The target was a bifunctional DNA primase/polymerase from Nocardiaceae, or possibly a single domain of that protein. Its site consisted mainly of strands, with adjoining loops, and combined nonpolar side chains with an arginine-rich surface.

Target sequence: MPEYLRMSARWVMWKLVTRGGLPTKMPIQPTGAPASSTDRATWSPWSRVKPAARKGFVLGEGIGCIDLDHCLIDGEPTDAAAAFLATLPPTYIEVSPSGDGLHVWGRIPAGRGRRYRTDDGLRVERYSTGRYITVTERPWRGSVCRLADLSDVS

Starting minibinder: MSARLRRRILAAHERLEDDLFNNPNNPDPRSPNDPLIDAFLDRVLPLLGGQYDRRDYRRALRDFLANGGSAREFGRAFVAELDAQEARRRRRAA

Here is the predicted structure of the unmutated complex.
Amino acid sequence: MPEYLRMSARWVMWKLVTRGGLPTKMPIQPTGAPASSTDRATWSPWSRVKPAARKGFVLGEGIGCIDLDHCLIDGEPTDAAAAFLATLPPTYIEVSPSGDGLHVWGRIPAGRGRRYRTDDGLRVERYSTGRYITVTERPWRGSVCRLADLSDVS
Amino acid sequence: MSARLRRRILAAHERLEDDLFNNPNNPDPRSPNDPLIDAFLDRVLPLLGGQYDRRDYRRALRDFLANGGSAREFGRAFVAELDAQEARRRRRAA
């Protein structure tokens, strides 16, 4: 995992609970108190979340994520995913929690989230503010331990 | 619950996931005022036999999405909770 992510005090933990029989994904501080992706007083340094199985990084300050959904079949990228990945500068990439997607980490200017399909059908979501993204610590085999500039990625 | 009911609940959440992705007018798929969530609730709540309040389900789903979850993830967690509730009922009846 890139050192810049570890050096950032933008971490939360999270848990999956139920309330009234319905699922809730709750961001929390290491103390168990509620956290929020919009309240930096509730974020923690890496050292406090490092042992947690369920953690997230609050996007911002030039750090963003491209979420590629359903892009792996048995751990192998689809043709559409391979074509998209080939356009990227080498950067940090994690396998998503589901195991069939990829989280592409990099430097993305602050802006609105975007969703689109590539011409060959790949679903792409791009975020740079206003949320946390689960960090799986499962680097994809094409990953490097750096945050590339992704501002020119569509 | 029956395998058929489980499949229908999970399929409804998968459809919602696809509908939210295909909506070009919502730049954040976790927007709290998405009419696609209302259409989803029209489909899923009848499967649940009136056990879940529409406003509670909407709020739980929107909060889950806003906290980085997916509709697919929500559906899987919800089915797991329904199975857990049934298991608890069986233990009390035994």
């Amino acid at each position: 995992m890139p050192e810049y992510l570890r050096m950032s005090a933008r971490w939360v933990m999270w848990k999956l609970v139920t309330r009234g029989g319905l699922p809730t994904k709750m961001p929390i501080q290491p103390t168990g108190a509620p956290a929020s992706s919009t309240d930096r007083a509730t974020w923690s340094p890496w050292s406090r979340v490092k042992p947690a199985a369920r953690k997230g990084f609050v996007l911002g300050e030039g750090i963003g994520c491209i979420d590629l959904d359903h892009c792996l079949i048995d751990g192998e990228p689809t043709d559409a995913a391979a074509a998209f990945l080939a356009t990227l500068p080498p950067t940090y990439i994690e396998v998503s929690p589901s195991g069939d997607g990829l989280h592409v980490w990099g430097r993305i200017p602050a802006g609105r989230g975007r969703r689109y399909r590539t011409d060959d059908g790949l679903r792409v979501e791009r975020y740079s503010t206003g949320r946390y993204i689960t960090v799986t610590e499962r680097p994809w085999r094409g990953s490097v331990c750096r945050l590339a500039d992704l501002s020119d990625v569509s | 619950m029956s395998a058929r009911l489980r499949r229908r609940i999970l399929a409804a959440h998968e459809r919602l996931e696809d509908d939210l992705f295909n909506n070009p007018n919502n730049p954040d798929p976790r927007s709290p005022n998405d009419p696609l969530i209302d259409a989803f609730l029209d489909r899923v709540l009848p499967l649940l036999g009136g056990q879940y309040d529409r406003r509670d389900y909407r709020r739980a789903l929107r909060d889950f999405l806003a906290n980085g979850g997916s509709a697919r993830e929500f559906g899987r967690a919800f089915v797991a909770e329904l199975d857990a509730q049934e298991a608890r009922r069986r233990r009390r009846a035994a």

All structures and outcomes described here were computed predictions, with no laboratory measurement behind them.

At the start, binder Phe21 lay against target Arg115, Tyr116, Arg117, Arg123, Val124 and Glu125. The binder's third and fourth helices covered the target segment from Leu22 to Lys25, and binder Asn67 hydrogen-bonded with target Lys25 and Tyr132. Each design added mutations to the baseline, the best binder so far.

The first design, N23S/R72P, left predicted binding essentially unchanged. Binder position 23, in a loop, made no lasting contact in either form. Proline in the fourth helix gave up Arg72's salt bridge to target Asp69 and hydrogen bond to His70. Relief of repulsion from target Arg123 may have offset the loss. The starting sequence remained the baseline.

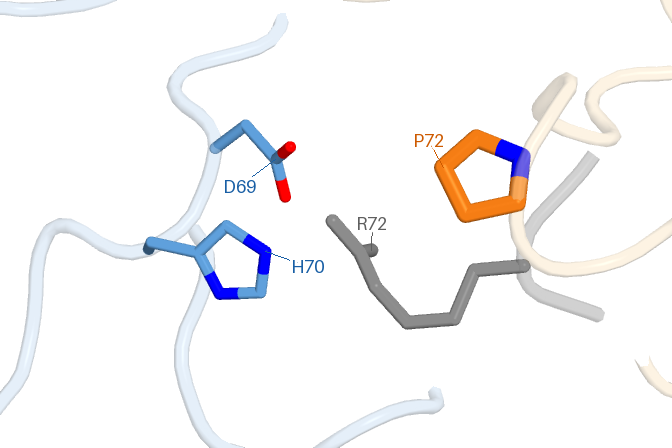
R72P beside target Asp69 and His70, with the old side chain gray, the new one orange and target residues blue. Dashes in these pictures mark polar contacts in a single prediction; some don't hold up in repeat predictions, and the text doesn't count them.

With N26D/F64H/N67W/G68F, predicted affinity fell. The binder's new Trp67 reached target Trp14 and Pro27, Phe68 reached Leu59 and Tyr127, and Asp26 hydrogen-bonded to the Gly113 backbone. However, the binder shifted, His64 lost the phenylalanine's hold on target Leu16 and Pro23 through Lys25, and polar links to Arg117 and Arg131 disappeared. The added bulk apparently displaced an existing fit.

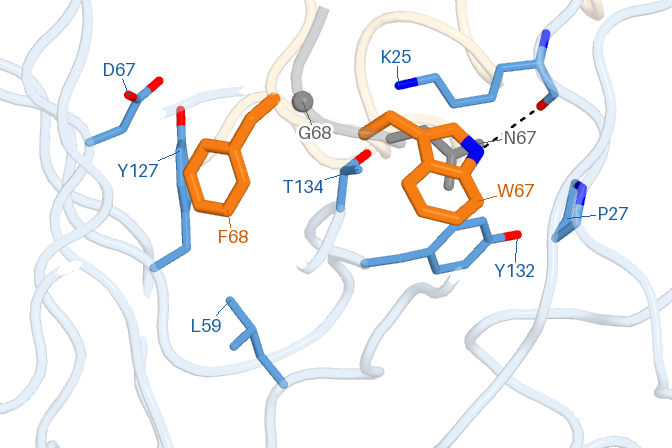
N67W/G68F near target Lys25, Pro27, Leu59, Tyr127 and Tyr132, with the old binder overlaid on the new pose.

F21Y/E73Q made no appreciable difference to predicted affinity and was not kept. Tyrosine in the first helix stayed against target Arg115 and Arg123 and added a hydrogen bond to Glu125, but lost Tyr116, Arg117 and Val124, seemingly an even trade. Binder Glu73 had only grazed target Lys25, so glutamine had little to disturb.

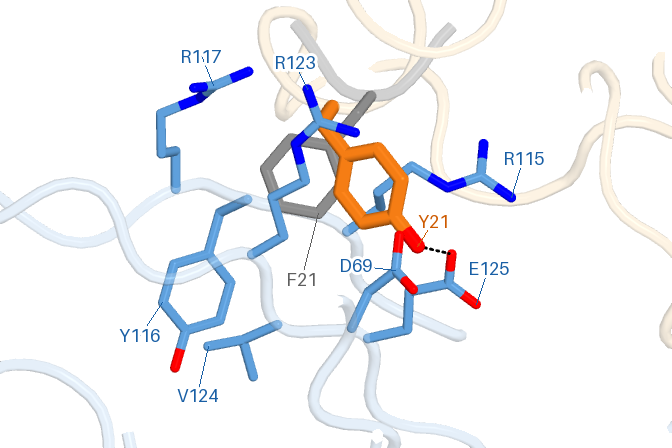
F21Y among target Arg115, Tyr116, Arg117, Arg123, Val124 and Glu125.

L20V/Y52T/A60L/R72Q was expected to be a much weaker binder. It could not be placed reliably, so the cause was uncertain. Binder Tyr52 and Ala60 had both touched target Leu22, and shrinking one while enlarging the other may have spoiled that fit. Binder Leu20 had been marginal, and Arg72 had already been replaced without evident cost.

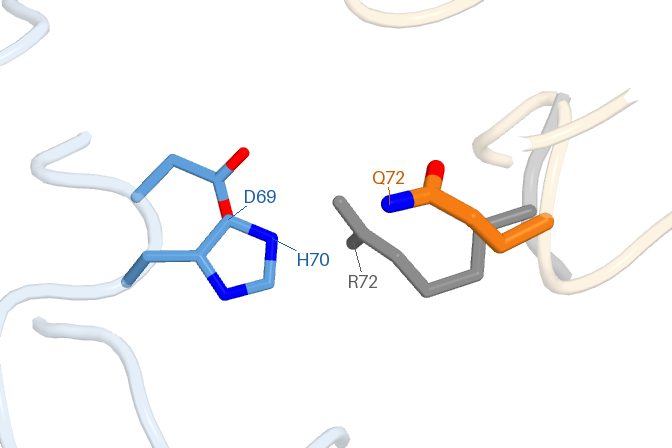
R72Q near target Asp69 and His70, with the variant overlaid on the earlier pose.

Predicted affinity rose with N22D/P27E, which became the baseline. In the first helix, Asp22 turned a hydrogen bond with target Arg117 into a salt bridge. In the following loop, Glu27 paired with target Arg112, where proline had only brushed Gly113. Both carboxylates suited this basic surface and plausibly outweighed the loss of binder Asp28's bridge to target Arg131.

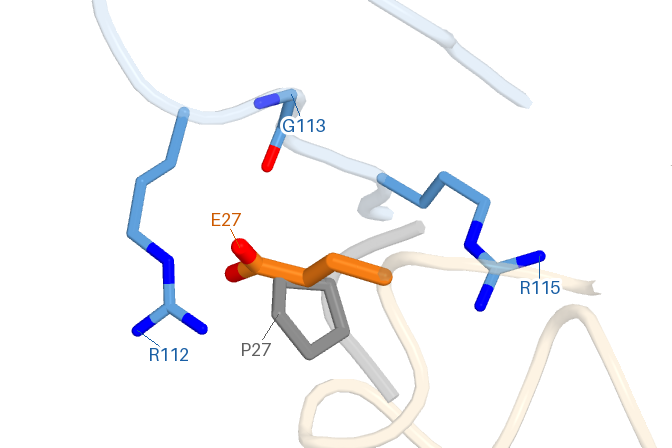
P27E near target Arg112, Gly113 and Arg115.

The modelled interaction became far weaker with F21I/N67T, and no dependable binding geometry emerged. Branched isoleucine probably could not reproduce binder Phe21's flat face against the target arginines. Threonine likewise lacked the amide with which binder Asn67 had bonded to the target Lys25 backbone. Either change could have been responsible.

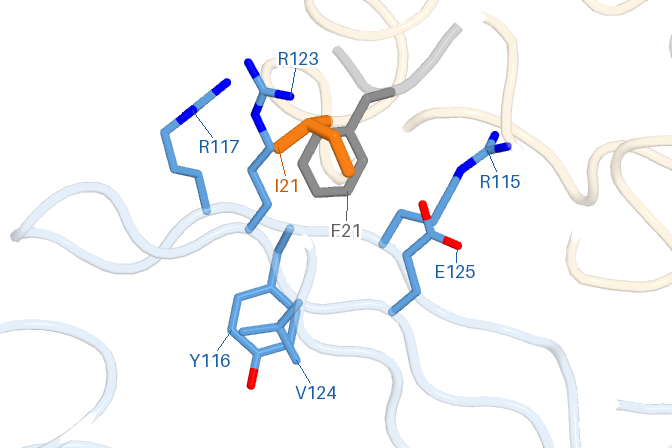
F21I beside target Arg115, Tyr116, Arg117, Arg123, Val124 and Glu125.

For E17D/F64H/R72Y/A77I, predicted binding was greatly reduced. Binder His64 merely skimmed target Thr24, and neighboring Asn67 lost its hydrogen bonds, suggesting that the third helix needed its nonpolar ring. Binder Asp17 still faced the like charge of target Asp69, while Tyr72 touched His70 but could not bridge to Asp69. Binder Ile77 extended from target Pro23 to Leu16 without rescuing the design.

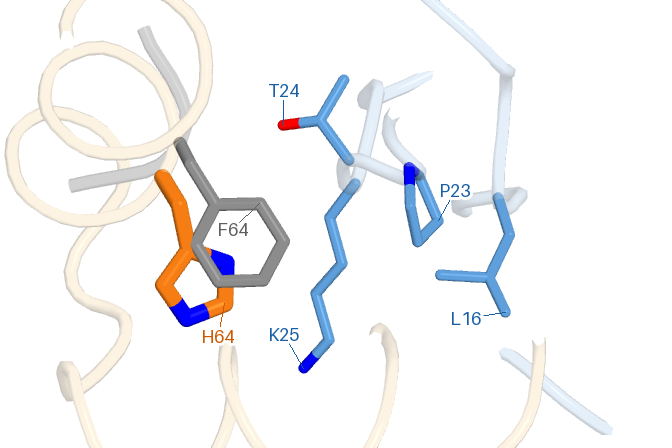
F64H beside target Leu16, Pro23, Thr24 and Lys25.

E27L/F78Y lowered predicted affinity. Binder Leu27 lay along target Gly113 through Arg115 but surrendered the salt bridge to Arg112. In the fourth helix, Tyr78 kept phenylalanine's contacts with target Leu22 and Pro23. The lost charge pair was the more visible explanation, although a hydroxyl beside nonpolar residues might also have been costly.

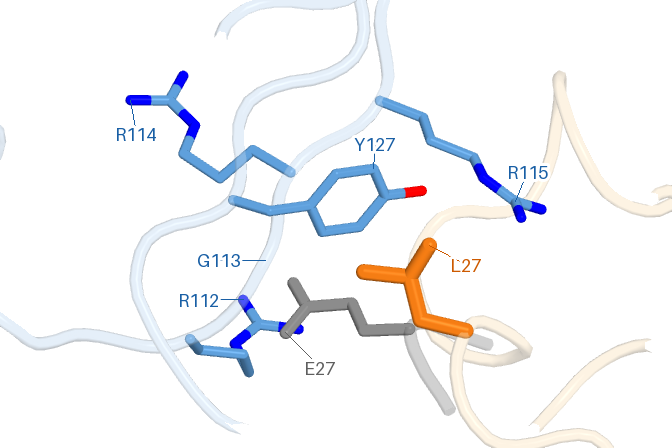
E27L near target Arg112, Gly113, Arg114, Arg115 and Tyr127.

N26S/F64T/N67M/R72Y brought a steep fall in predicted affinity. Binder Thr64 hardly reached the strand that phenylalanine had covered. Binder Met67 touched target Trp14 but made neither of asparagine's hydrogen bonds, and Tyr72 again gave up the bridge to target Asp69. Binder position 26 stayed peripheral. Nonpolar contact seemed a poor replacement for the third helix's original ring and amide.

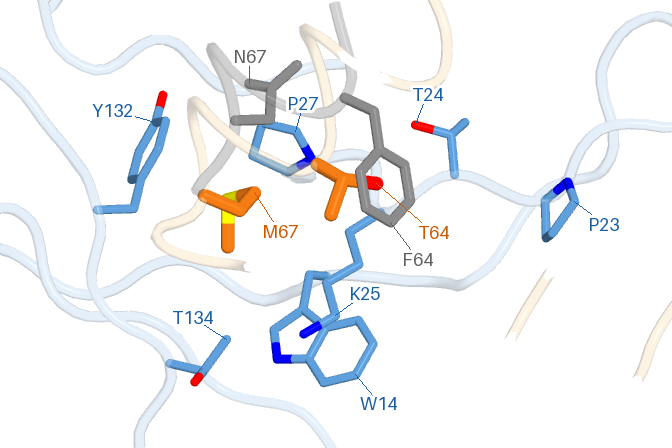
N67M/F64T near target Trp14, Pro23, Thr24, Lys25, Pro27 and Tyr132.

The design F21M/E81Q was also predicted to bind far more weakly. Binder Met21 retained part of the phenylalanine's site but lost target Arg117 and Val124. Binder Gln81 hydrogen-bonded to target Thr18 and left Gly21. Since tyrosine had been tolerated despite similar losses, the aromatic ring itself may have mattered, perhaps by stacking against arginine.

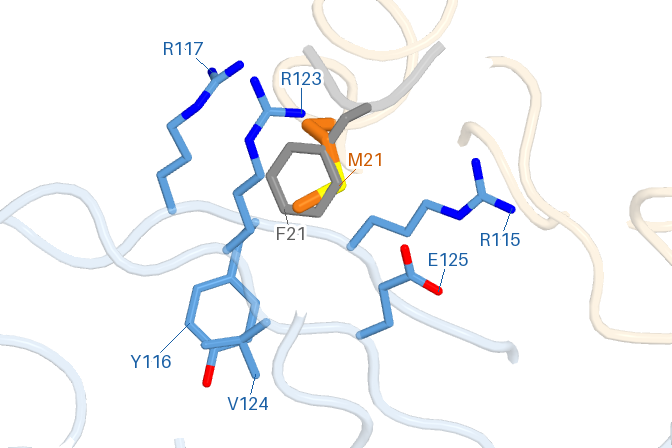
F21M among target Arg115, Tyr116, Arg117, Arg123, Val124 and Glu125.

Under G69Y/F74M, predicted binding dropped sharply, leaving the binder's position uncertain. Binder Gly69, in the turn between the third and fourth helices, had sat at the edge of target Lys25, and tyrosine may have crowded or strained that turn. Methionine also removed the binder ring that had rested on target Pro23.

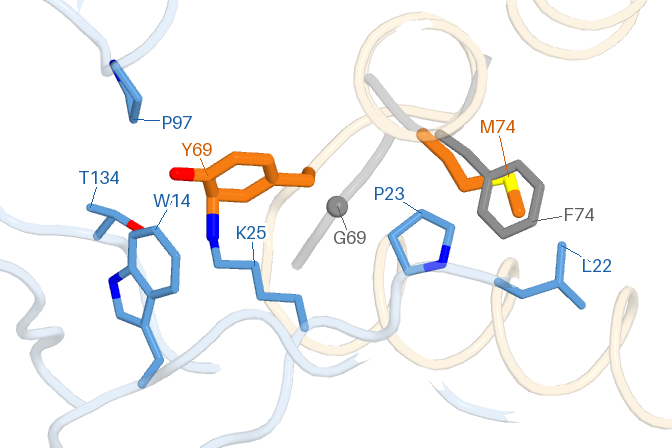
G69Y/F74M near target Trp14, Leu22, Pro23 and Lys25.

E17I/R30Y improved predicted binding and was carried forward. Binder Glu17 had been close to the acidic target residues Asp69 and Glu125; isoleucine removed that likely repulsion and leaned against Arg123. Binder Arg30 had lacked a stable partner, whereas tyrosine met target Tyr127, Gly130 and Arg131 and hydrogen-bonded to the Thr129 backbone. Binder Asp18 also gained a bridge to target Arg117.

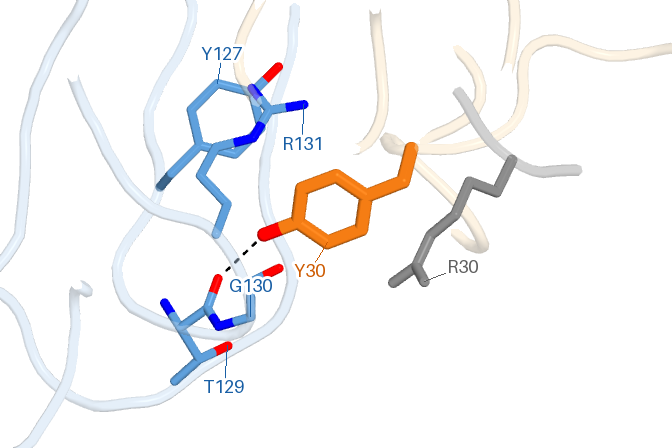
R30Y near target Tyr127, Thr129, Gly130 and Arg131, with the old binder overlaid on the new pose.

With Y30I/D63E/A71P/A77L, the modelled interaction grew stronger, giving a new baseline. Binder Ile30 abandoned the tyrosine's contacts, but nearby Asp28 gained a salt bridge to target Arg115 and contact with Gly113 and Tyr127. Binder Leu77 presented a larger nonpolar group to target Leu16 and Pro23, which alanine had also touched. Binder positions 63 and 71 made no persistent contact. A resettled loop or a fuller hydrophobic fit could have explained the gain.

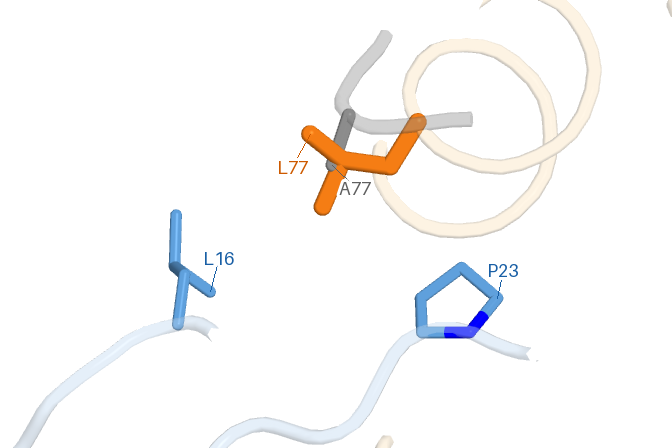
A77L beside target Leu16 and Pro23.

I30Y/E73Y reduced predicted affinity substantially. The restored binder Tyr30 touched target Glu125 instead of its former partners. Binder Tyr73 reached target Ser98 and Asp100, sacrificing a salt bridge that glutamate had by then formed with Lys25. Binder Ile17 also lost target Arg123. The tyrosine's earlier fit at position 30 apparently depended on its surroundings.

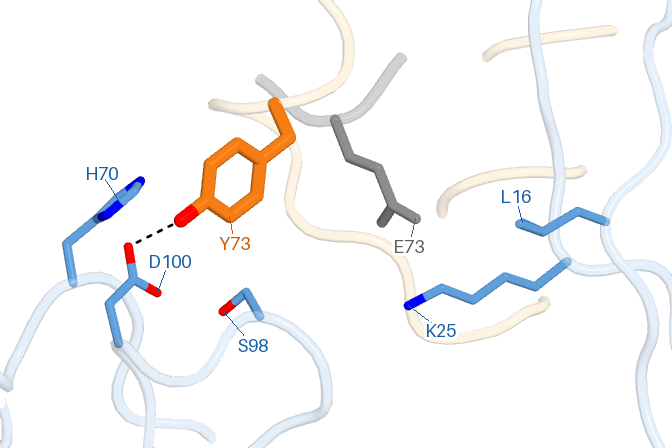
E73Y near target Lys25, His70, Ser98 and Asp100.

A much weaker binder was expected from D18Y/N26D. Binder Asp18 had bridged target Arg117 and Arg123, whereas tyrosine only grazed Arg117. Binder Asp26 found no salt bridge, and Asp28 lost its link to target Arg115. The result suggested that negative charge helped only where it was positioned to pair.

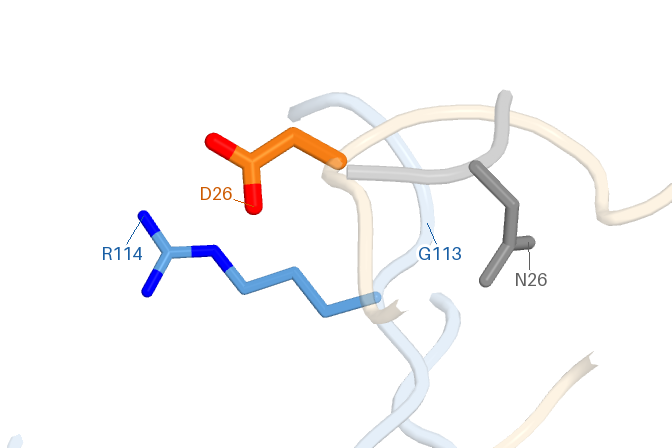
N26D near target Gly113 and Arg114, with the old binder overlaid on the new pose.

I17M/F74L weakened the modelled interaction severely, and no credible arrangement was obtained. Both mutations preserved nonpolar character, but binder Ile17 had fitted against target Arg123 and Phe74 against Pro23. Shape may therefore have mattered as much as hydrophobicity, though the contributions could not be separated.

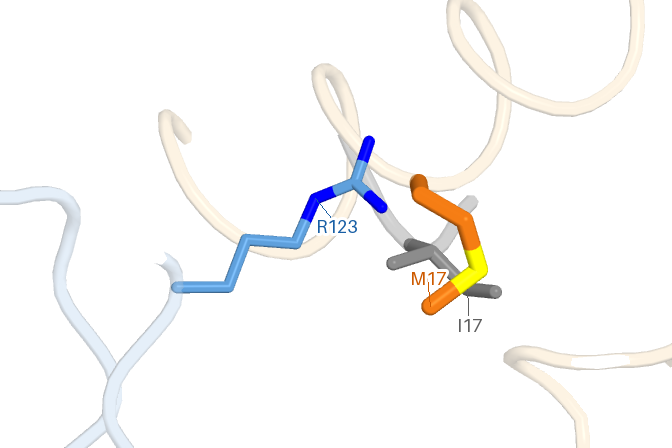
I17M beside target Arg123.

Predicted affinity fell heavily for L20V/I30K/Y57R/N67Q, whose placement was likewise unreliable. Binder positions 20 and 30 had been at the fringe of target Arg115, where a lysine risked repulsion. Arginine replaced binder Tyr57's ring against target Leu22, and the longer Gln67 may have overshot asparagine's backbone partner on the target.

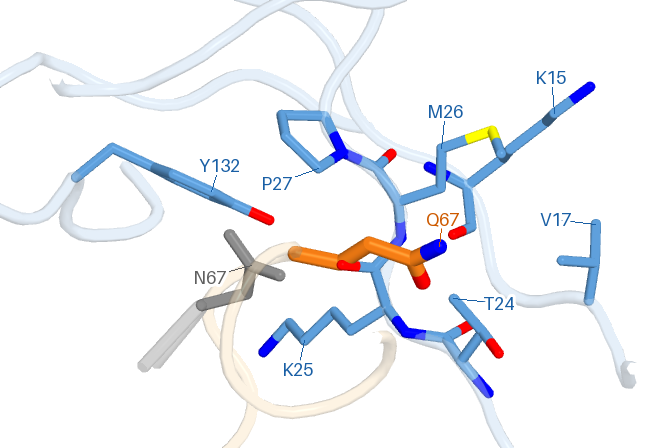
N67Q near target Thr24, Lys25, Met26, Pro27 and Tyr132, with the variant overlaid on the earlier pose.

For I30Q/A60V/L65Q/R72Q, predicted binding was markedly reduced. Binder Val60 still touched target Leu22, Gln65 kept a backbone hydrogen bond to Arg131, and Gln72 exchanged the Asp69 bridge for a hydrogen bond to His70. Binder Gln30 remained marginal, but nearby Asp28 lost target Arg115, Tyr127 and Arg131. That loss was a plausible cause, although the contacts did not show which mutation produced it.

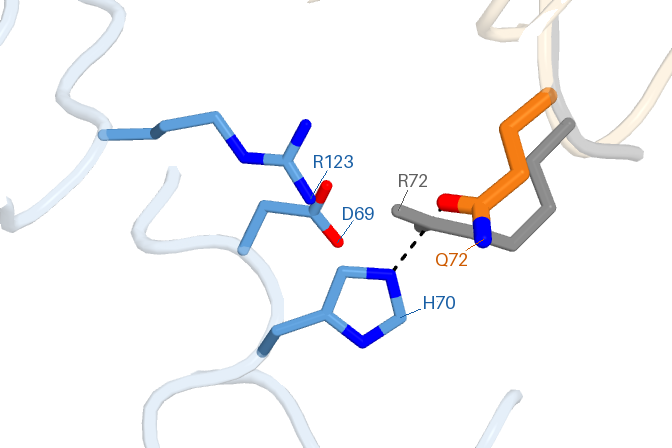
R72Q near target Asp69, His70 and Arg123.

The best design overall thus carried E17I/N22D/P27E/R30I/D63E/A71P/A77L. It had a confidently modelled interface and was expected to bind far more strongly than the starting minibinder.

Final sequence: MSARLRRRILAAHERLIDDLFDNPNNEDPISPNDPLIDAFLDRVLPLLGGQYDRRDYRRALREFLANGGSPREFGRLFVAELDAQEARRRRRAA

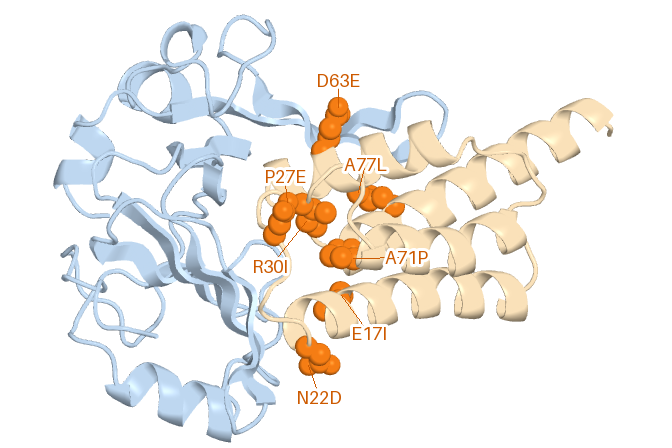
The final complex, with the target pale blue, the binder pale orange and side chains that differ from the start as orange spheres.

On the target's arginine-rich face, the predictions favored an aromatic ring at binder position 21, isoleucine at 17, and aspartates at 18, 22 and 28 to pair with target Arg115, Arg117, Arg123 and Arg131. Glutamate at binder position 27 also featured in a gain, although its bridge to target Arg112 did not persist. Over target Leu16 and Leu22 through Lys25, they favored binder Phe64, Phe74, Phe78, Tyr52, Tyr57 and Leu77, with a small Ala60. Binder Asn67 supplied hydrogen bonds to target Lys25 and Tyr132, and Glu73 paired with Lys25, while Arg72 appeared less essential.

Because mutations came in groups, these preferences were inferences. The predictions argued against placing an acid near target Asp69 and Glu125, replacing the binder's interface rings with nonaromatic or charged residues, altering its Asn67, crowding the turn that followed, or disturbing the carboxylates that faced the target's arginines.